A binder for this site has to cover greasy side chains spread over a strand and a neighboring helix, while accommodating the acidic groups and exposed backbone around them. The target is NADH dehydrogenase [ubiquinone] 1 alpha subcomplex assembly factor 3, and the binder is a 63-residue minibinder.

Target sequence: MYQRTRISLLQHEASPAMYIDSYNSRGFVINGNRVFGPCALLPNSMVQWNVGSHQDITEDSFSLFWMLEPRIEIVVVGTGNKIERLHPYVLQAMRKRGIAVEVQDTPNACATFNFLCHEGRVTGAALIPPPGHSSLTHVGPSAA

Starting binder: SKKEEILRLLAEIRELEKRFPPFTLPRPEAQNIDKMSEEELERDIEILKQFVRAYERFIEEKQ

Computed backbone of the complex, before any changes:
């Protein structure tokens, strides 16, 4: 579906739950919309996530997840091709605000995000595209 | 007007984003705003106001 190249800020009243269709080294396809580069998924919007790699992730990288409505229960973090550790201060800041954090490699993070949204959880995501080829890979079901 | 409000909010967000928040809001082109329905304008206004407040809180917490 050839939708707009810019991501709408609007959430339609009858919009389906947020769903990641596919990914590649350049980004993601989410609810049929092409998203380039690292992104953050919020309950009502998709935004660019200004991290170049997992090494750039700080407490500030998650600030919007606790500053917007509705309240987010869990954020799934995709750190790229493989799982990477987040600084303990990041985990502490999220725990302080009552937000669970699940850190995974990005392919698994996409599947986990889709699963949690399907379960009706108020879920966010912070995703770094995994390295590799430019062909889109469709997100499969969660292994968990 | 609602269109003027959106343009004001977008300009305010652009200024706030100069302070290096960890997120960048995607924006419609200004010409596309003229084509938006009343309902779309109202929804965008509500969302943009949330982003302004969040960016202001972020900047205040960093000072």

The binder meets the target mainly through a short strand, its flanking loops and its second helix. Each design is built on the incumbent, the best design so far, and compared with it. All structures and shifts in binding described here are a computational model's predictions, not measurements.

## Design 1: A54D

A54D is predicted to weaken binding greatly. Ala54, on the binder's second helix, rests against the target's Met67, whereas the aspartate variant cannot be placed on the target with confidence. A carboxylate is probably costly to bury against this nonpolar side chain.

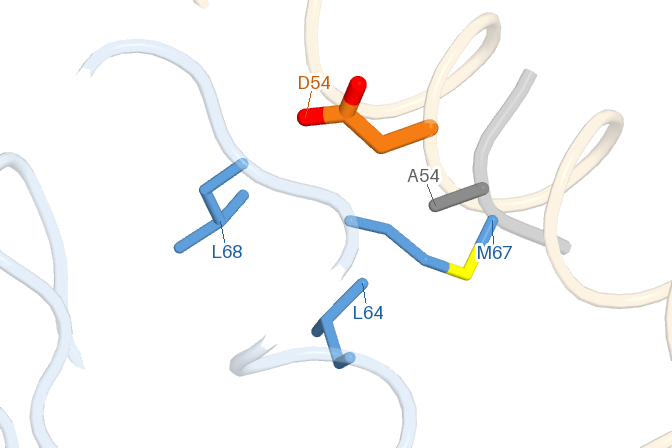
A54D beside the target's Leu64, Met67 and Leu68, with the old side chain gray, the new one orange and target residues blue. Each close-up shows one of several predicted models, with close polar atoms joined by dashes; the discussion ignores those that don't recur across predictions.

## Design 2: I47Y

I47Y is expected to leave affinity about level. On the same helix, Ile47 lies against the target's Leu9 and Leu10. Tyrosine keeps Leu10, gives up Leu9 and reaches Asn44 and Ser45, hydrogen bonding to the serine. Gains and losses seem to cancel, and the starting design remains the incumbent.

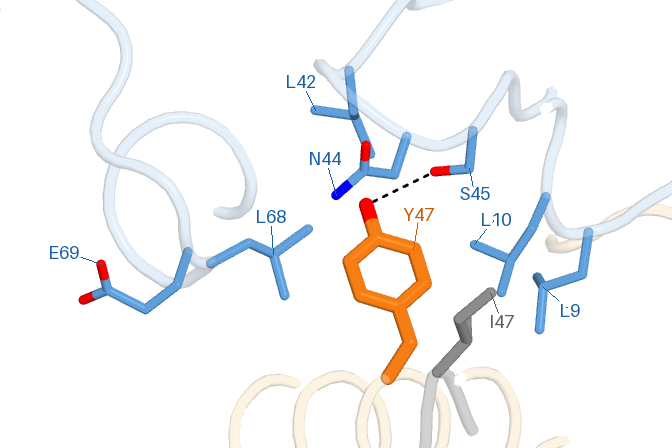
I47Y with the target's Leu9, Leu10, Asn44 and Ser45.

## Design 3: Q50N

Little difference in binding is predicted for Q50N, and it is not kept. The binder's helical Gln50 hydrogen bonds to the backbone of the target's Glu69. Asparagine preserves that bond and also touches Leu68, suggesting that either length of neutral amide serves.

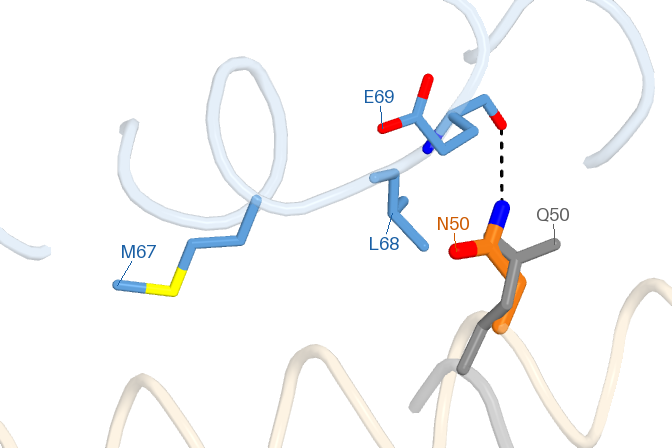
Q50N near the target's Leu68 and Glu69.

## Design 4: F20Y

F20Y is computed to be favorable and becomes the incumbent. Neither ring makes lasting contact with the target from this binder loop, and nearby Pro22 loses its contact with the target's Ser61. The contacts do not explain the gain.

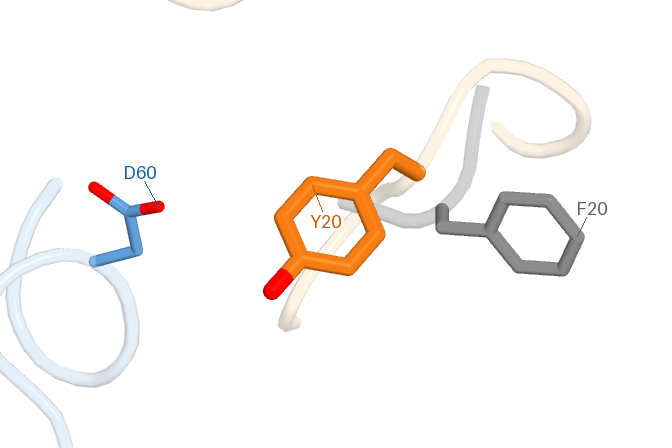
F20Y and the target's Asp60.

## Design 5: F23R and E61D

Together, F23R and E61D are expected to reduce affinity sharply. Phe23, on the binder's strand, nestles among the target's Ala40, Val47, Trp49, Ser61, Phe62 and Leu64, while the helical Glu61 only grazes Met67. The variant has no reliable bound arrangement. Putting a charge into a largely hydrophobic pocket is the likelier cause, though the changes are not separated.

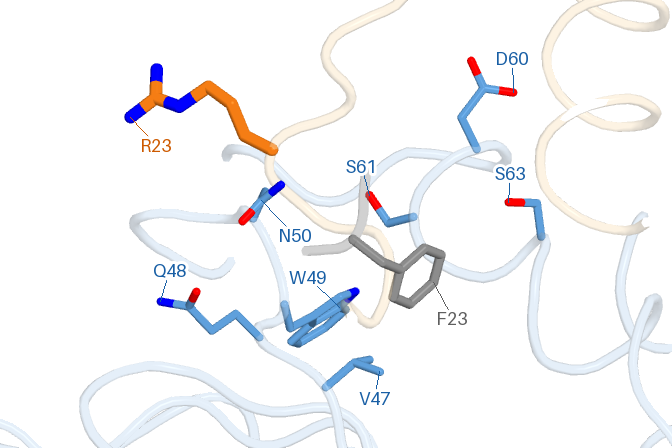
F23R, laid onto the earlier design's pose, with the target's Val47, Trp49 and Ser61.

## Design 6: P26N

With P26N, predicted binding is essentially unchanged. Pro26, in the loop just past the binder's strand, sits against the target's Val47. The binder shifts, and asparagine only brushes Val35, Met46 and Val47, perhaps because a small polar group has little to offer them. The incumbent stands.

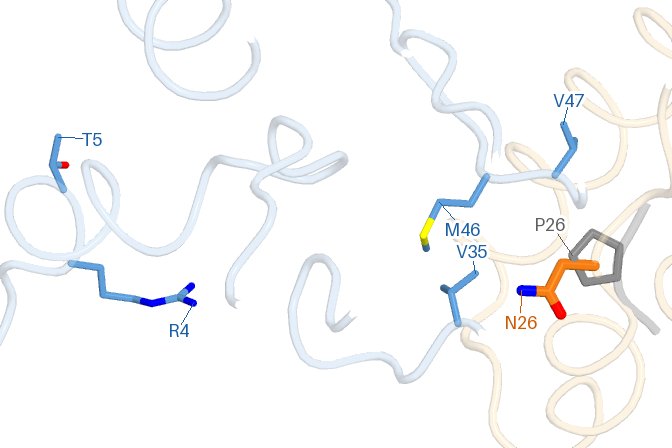
P26N near the target's Val35, Met46 and Val47.

## Design 7: F23Y and L25F

The pair F23Y and L25F is predicted to diminish binding. Tyr23 stays in the pocket and hydrogen bonds to the target's backbone from Ser61 to Leu64, but no longer packs against Ser61 or Phe62. Further along the binder's strand, Phe25 hardly reaches the target's Val47, which leucine contacted well. The new bonds may not repay burial of a hydroxyl, but either change could be responsible.

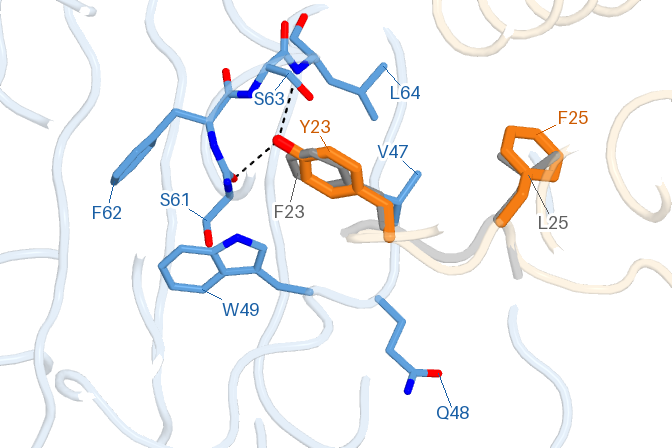
F23Y and L25F with the target's Val47, Trp49 and Ser61 through Leu64.

## Design 8: F23V and F58Y

Combining F23V with F58Y is computed to be strongly unfavorable. Valine reaches only the target's Val47 and Leu64, leaving the rest of the pocket untouched. On the binder's helix, Tyr58 retains phenylalanine's contacts with the target's Asp60, Ser63 and Met67 and adds a hydrogen bond to Asp60. An underfilled pocket is the more plausible explanation, although neither change is tested alone.

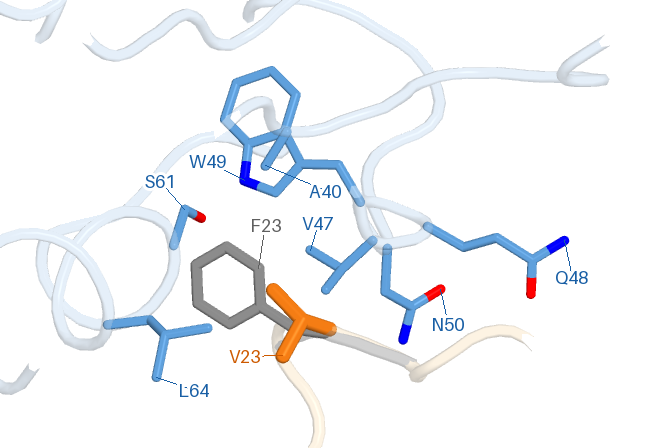
F23V among the target's Ala40, Val47, Trp49, Ser61 and Leu64.

## Design 9: Q50E

Q50E is expected to reduce affinity. The binder loses its hydrogen bond to the backbone of the target's Glu69, and the new glutamate makes only glancing contact there. Unlike glutamine or asparagine, a carboxylate cannot donate a hydrogen bond, and it may also be repelled by Glu69.

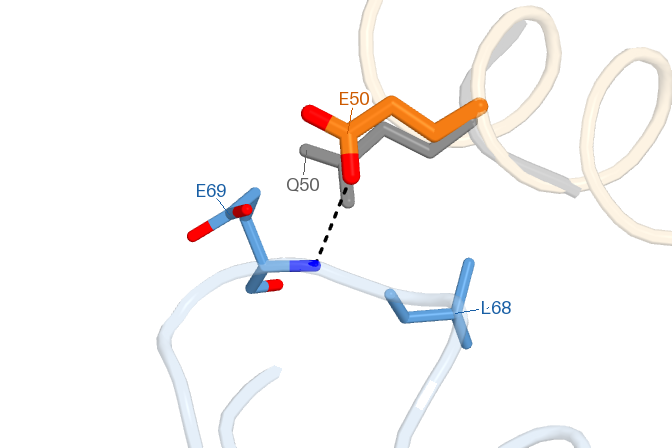
Q50E beside the target's Leu68 and Glu69.

## Design 10: L25Q

Binding is predicted to weaken with L25Q. The binder's Leu25 rests on the target's Val47, which glutamine scarcely meets. A polar amide seems a poor substitute for leucine's branched hydrocarbon, even with a new hydrogen bond elsewhere, from binder Asp44 to target Ser8.

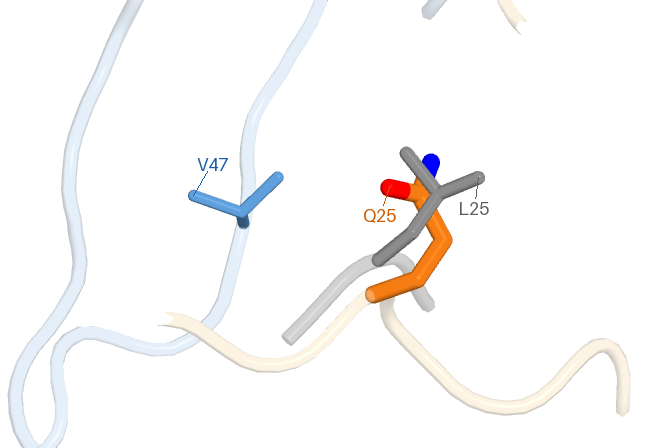
L25Q and the target's Val47.

## Design 11: L25A

L25A is computed to be unfavorable. Alanine is nonpolar, but it too keeps only marginal contact with the target's Val47. Size and shape therefore appear to matter at this strand position, along with hydrophobicity.

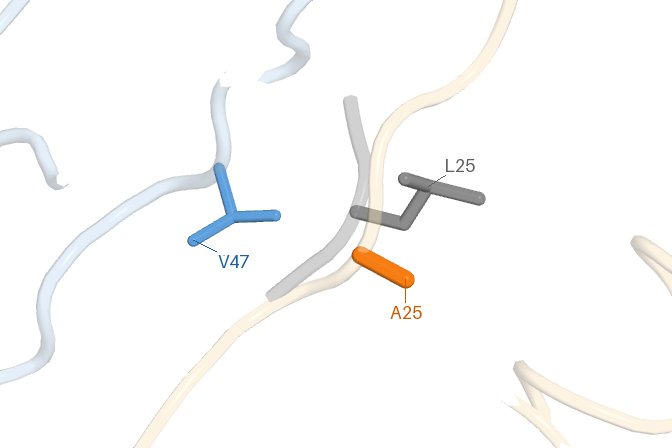
L25A next to the target's Val47.

## Design 12: F51Y and K62E

F51Y with K62E is predicted to diminish binding. Both lie on the binder's second helix. Tyr51 keeps the ring's contacts with the target's Leu42, Ser45, Val47, Leu64 and Leu68 and adds a hydrogen bond to Ser45. Glu62 replaces lysine's salt bridge to the target's Asp60 with a close approach of like charges. That repulsion is the natural suspect, but a cost from the tyrosine cannot be excluded.

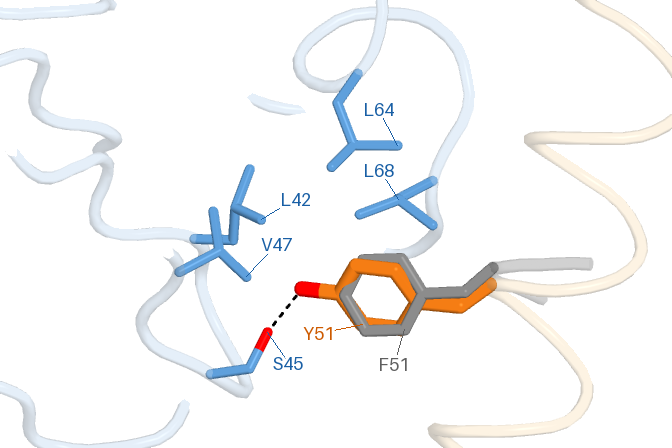
F51Y among the target's Leu42, Ser45, Val47, Leu64 and Leu68.

## Design 13: P26I

P26I is predicted to boost binding greatly, making it the new incumbent. Where proline touched only the target's Val47, isoleucine lies against Val35, Met46, Val47 and Gln48 and forms a backbone hydrogen bond with Met46. The binder shifts, bringing its Pro28 onto the target's Asn33 and Met46.

Replacing proline frees a backbone NH, but asparagine has one too and brought no predicted gain. Isoleucine probably succeeds because its nonpolar, strand-favoring side chain both covers the patch and holds the backbone in place for pairing.

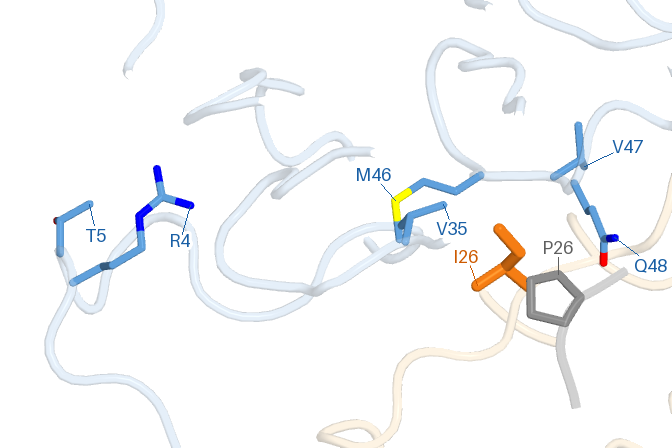
P26I with the target's Val35, Met46, Val47 and Gln48.

## Design 14: L25M

Affinity is expected to fall with L25M. In this incumbent Leu25 only skims the target, as does methionine. However, the binder's Ile26 loses its backbone bond to the target's Met46, and Pro28 loses its contacts. Since every replacement for Leu25 has fared worse, leucine may help position this stretch of the binder as well as touching Val47.

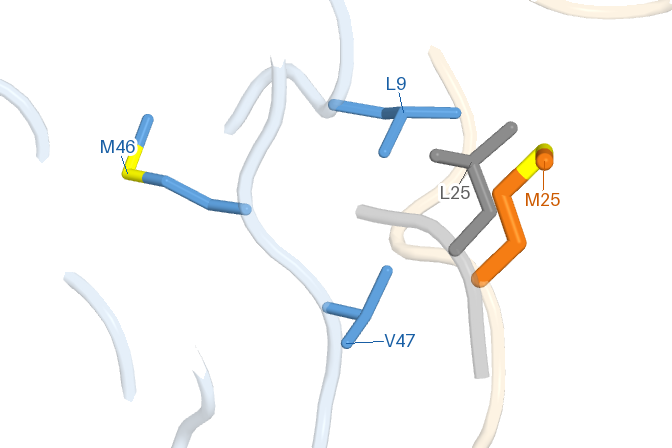
L25M near the target's Met46 and Val47.

## Design 15: F58L

F58L is predicted to strengthen binding and is carried forward. In the incumbent, Phe58 contacts the target's Asp60 and Ser63. Leucine keeps Ser63 and trades Asp60 for Met67, a better match for a hydrocarbon. The binder's Tyr20 now touches and hydrogen bonds to Asp60, so the smaller side chain may also make room for a polar partner.

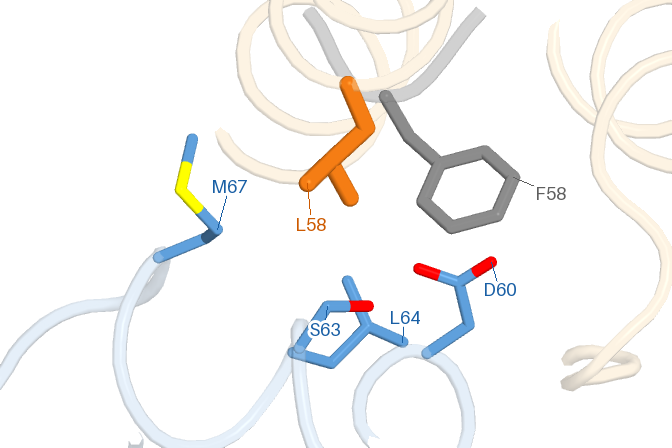
F58L beside the target's Asp60, Ser63 and Met67.

## Design 16: P22H and P28T

P22H and P28T together are expected to enhance affinity, and both are kept. In the binder loop before the strand, His22 retains proline's backbone bond to the target's Asn50 and its contact with Asp60. In the loop after it, Thr28 keeps the target's Asn33 but loses Met46. These contacts do not account for the improvement, and neither change can be credited alone.

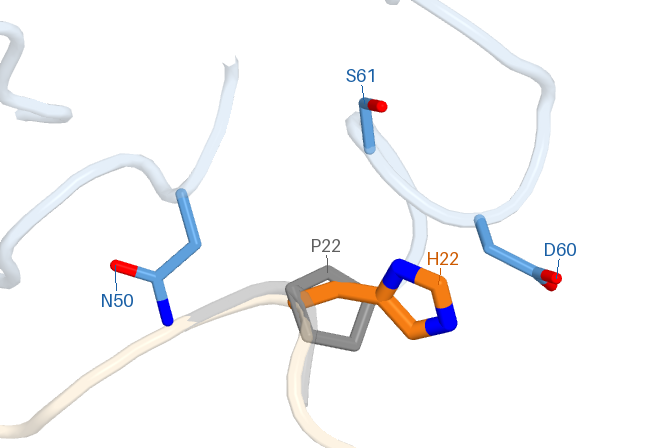
P22H with the target's Asn50, Asp60 and Ser61.

## The final design

The best design carries F20Y, P22H, P26I, P28T and F58L. It is predicted to bind far more strongly than the starting design, with a confidently modelled interface.

Final binder: SKKEEILRLLAEIRELEKRYPHFTLIRTEAQNIDKMSEEELERDIEILKQFVRAYERLIEEKQ

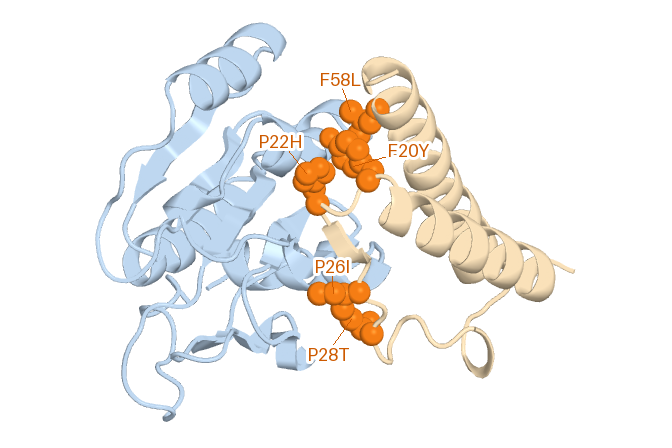
The final complex, with the target pale blue, the binder pale orange and the side chains that differ from the start as orange spheres.

## What this target wants

The predictions favor a binder that pairs its backbone with the target's, through residues 22, 24 and 26 to Asn50, Gln48 and Met46, and covers the adjoining nonpolar surface. Phe23 fills the pocket by the target's Trp49, Phe62 and Leu64, Leu25 appears to support the strand, and a branched hydrophobe at 26 gives the largest predicted gain.

Along the binder's helix, the favored arrangement places Phe51 against the target's Val47, Leu64 and Leu68, with a small Ala54 and an aliphatic Leu58 against Met67. Polar groups belong at the edges: a neutral amide at binder position 50 for the backbone of the target's Glu69, and Tyr20 and Lys62 for its Asp60.

The predictions argue against acids at binder positions 50 and 54 and against replacing Leu25. Less certainly, because these changes come in pairs, they discourage an acid at 62 and a charged, smaller or hydroxyl-bearing side chain at 23. An added side-chain hydrogen bond does not by itself ensure better predicted binding.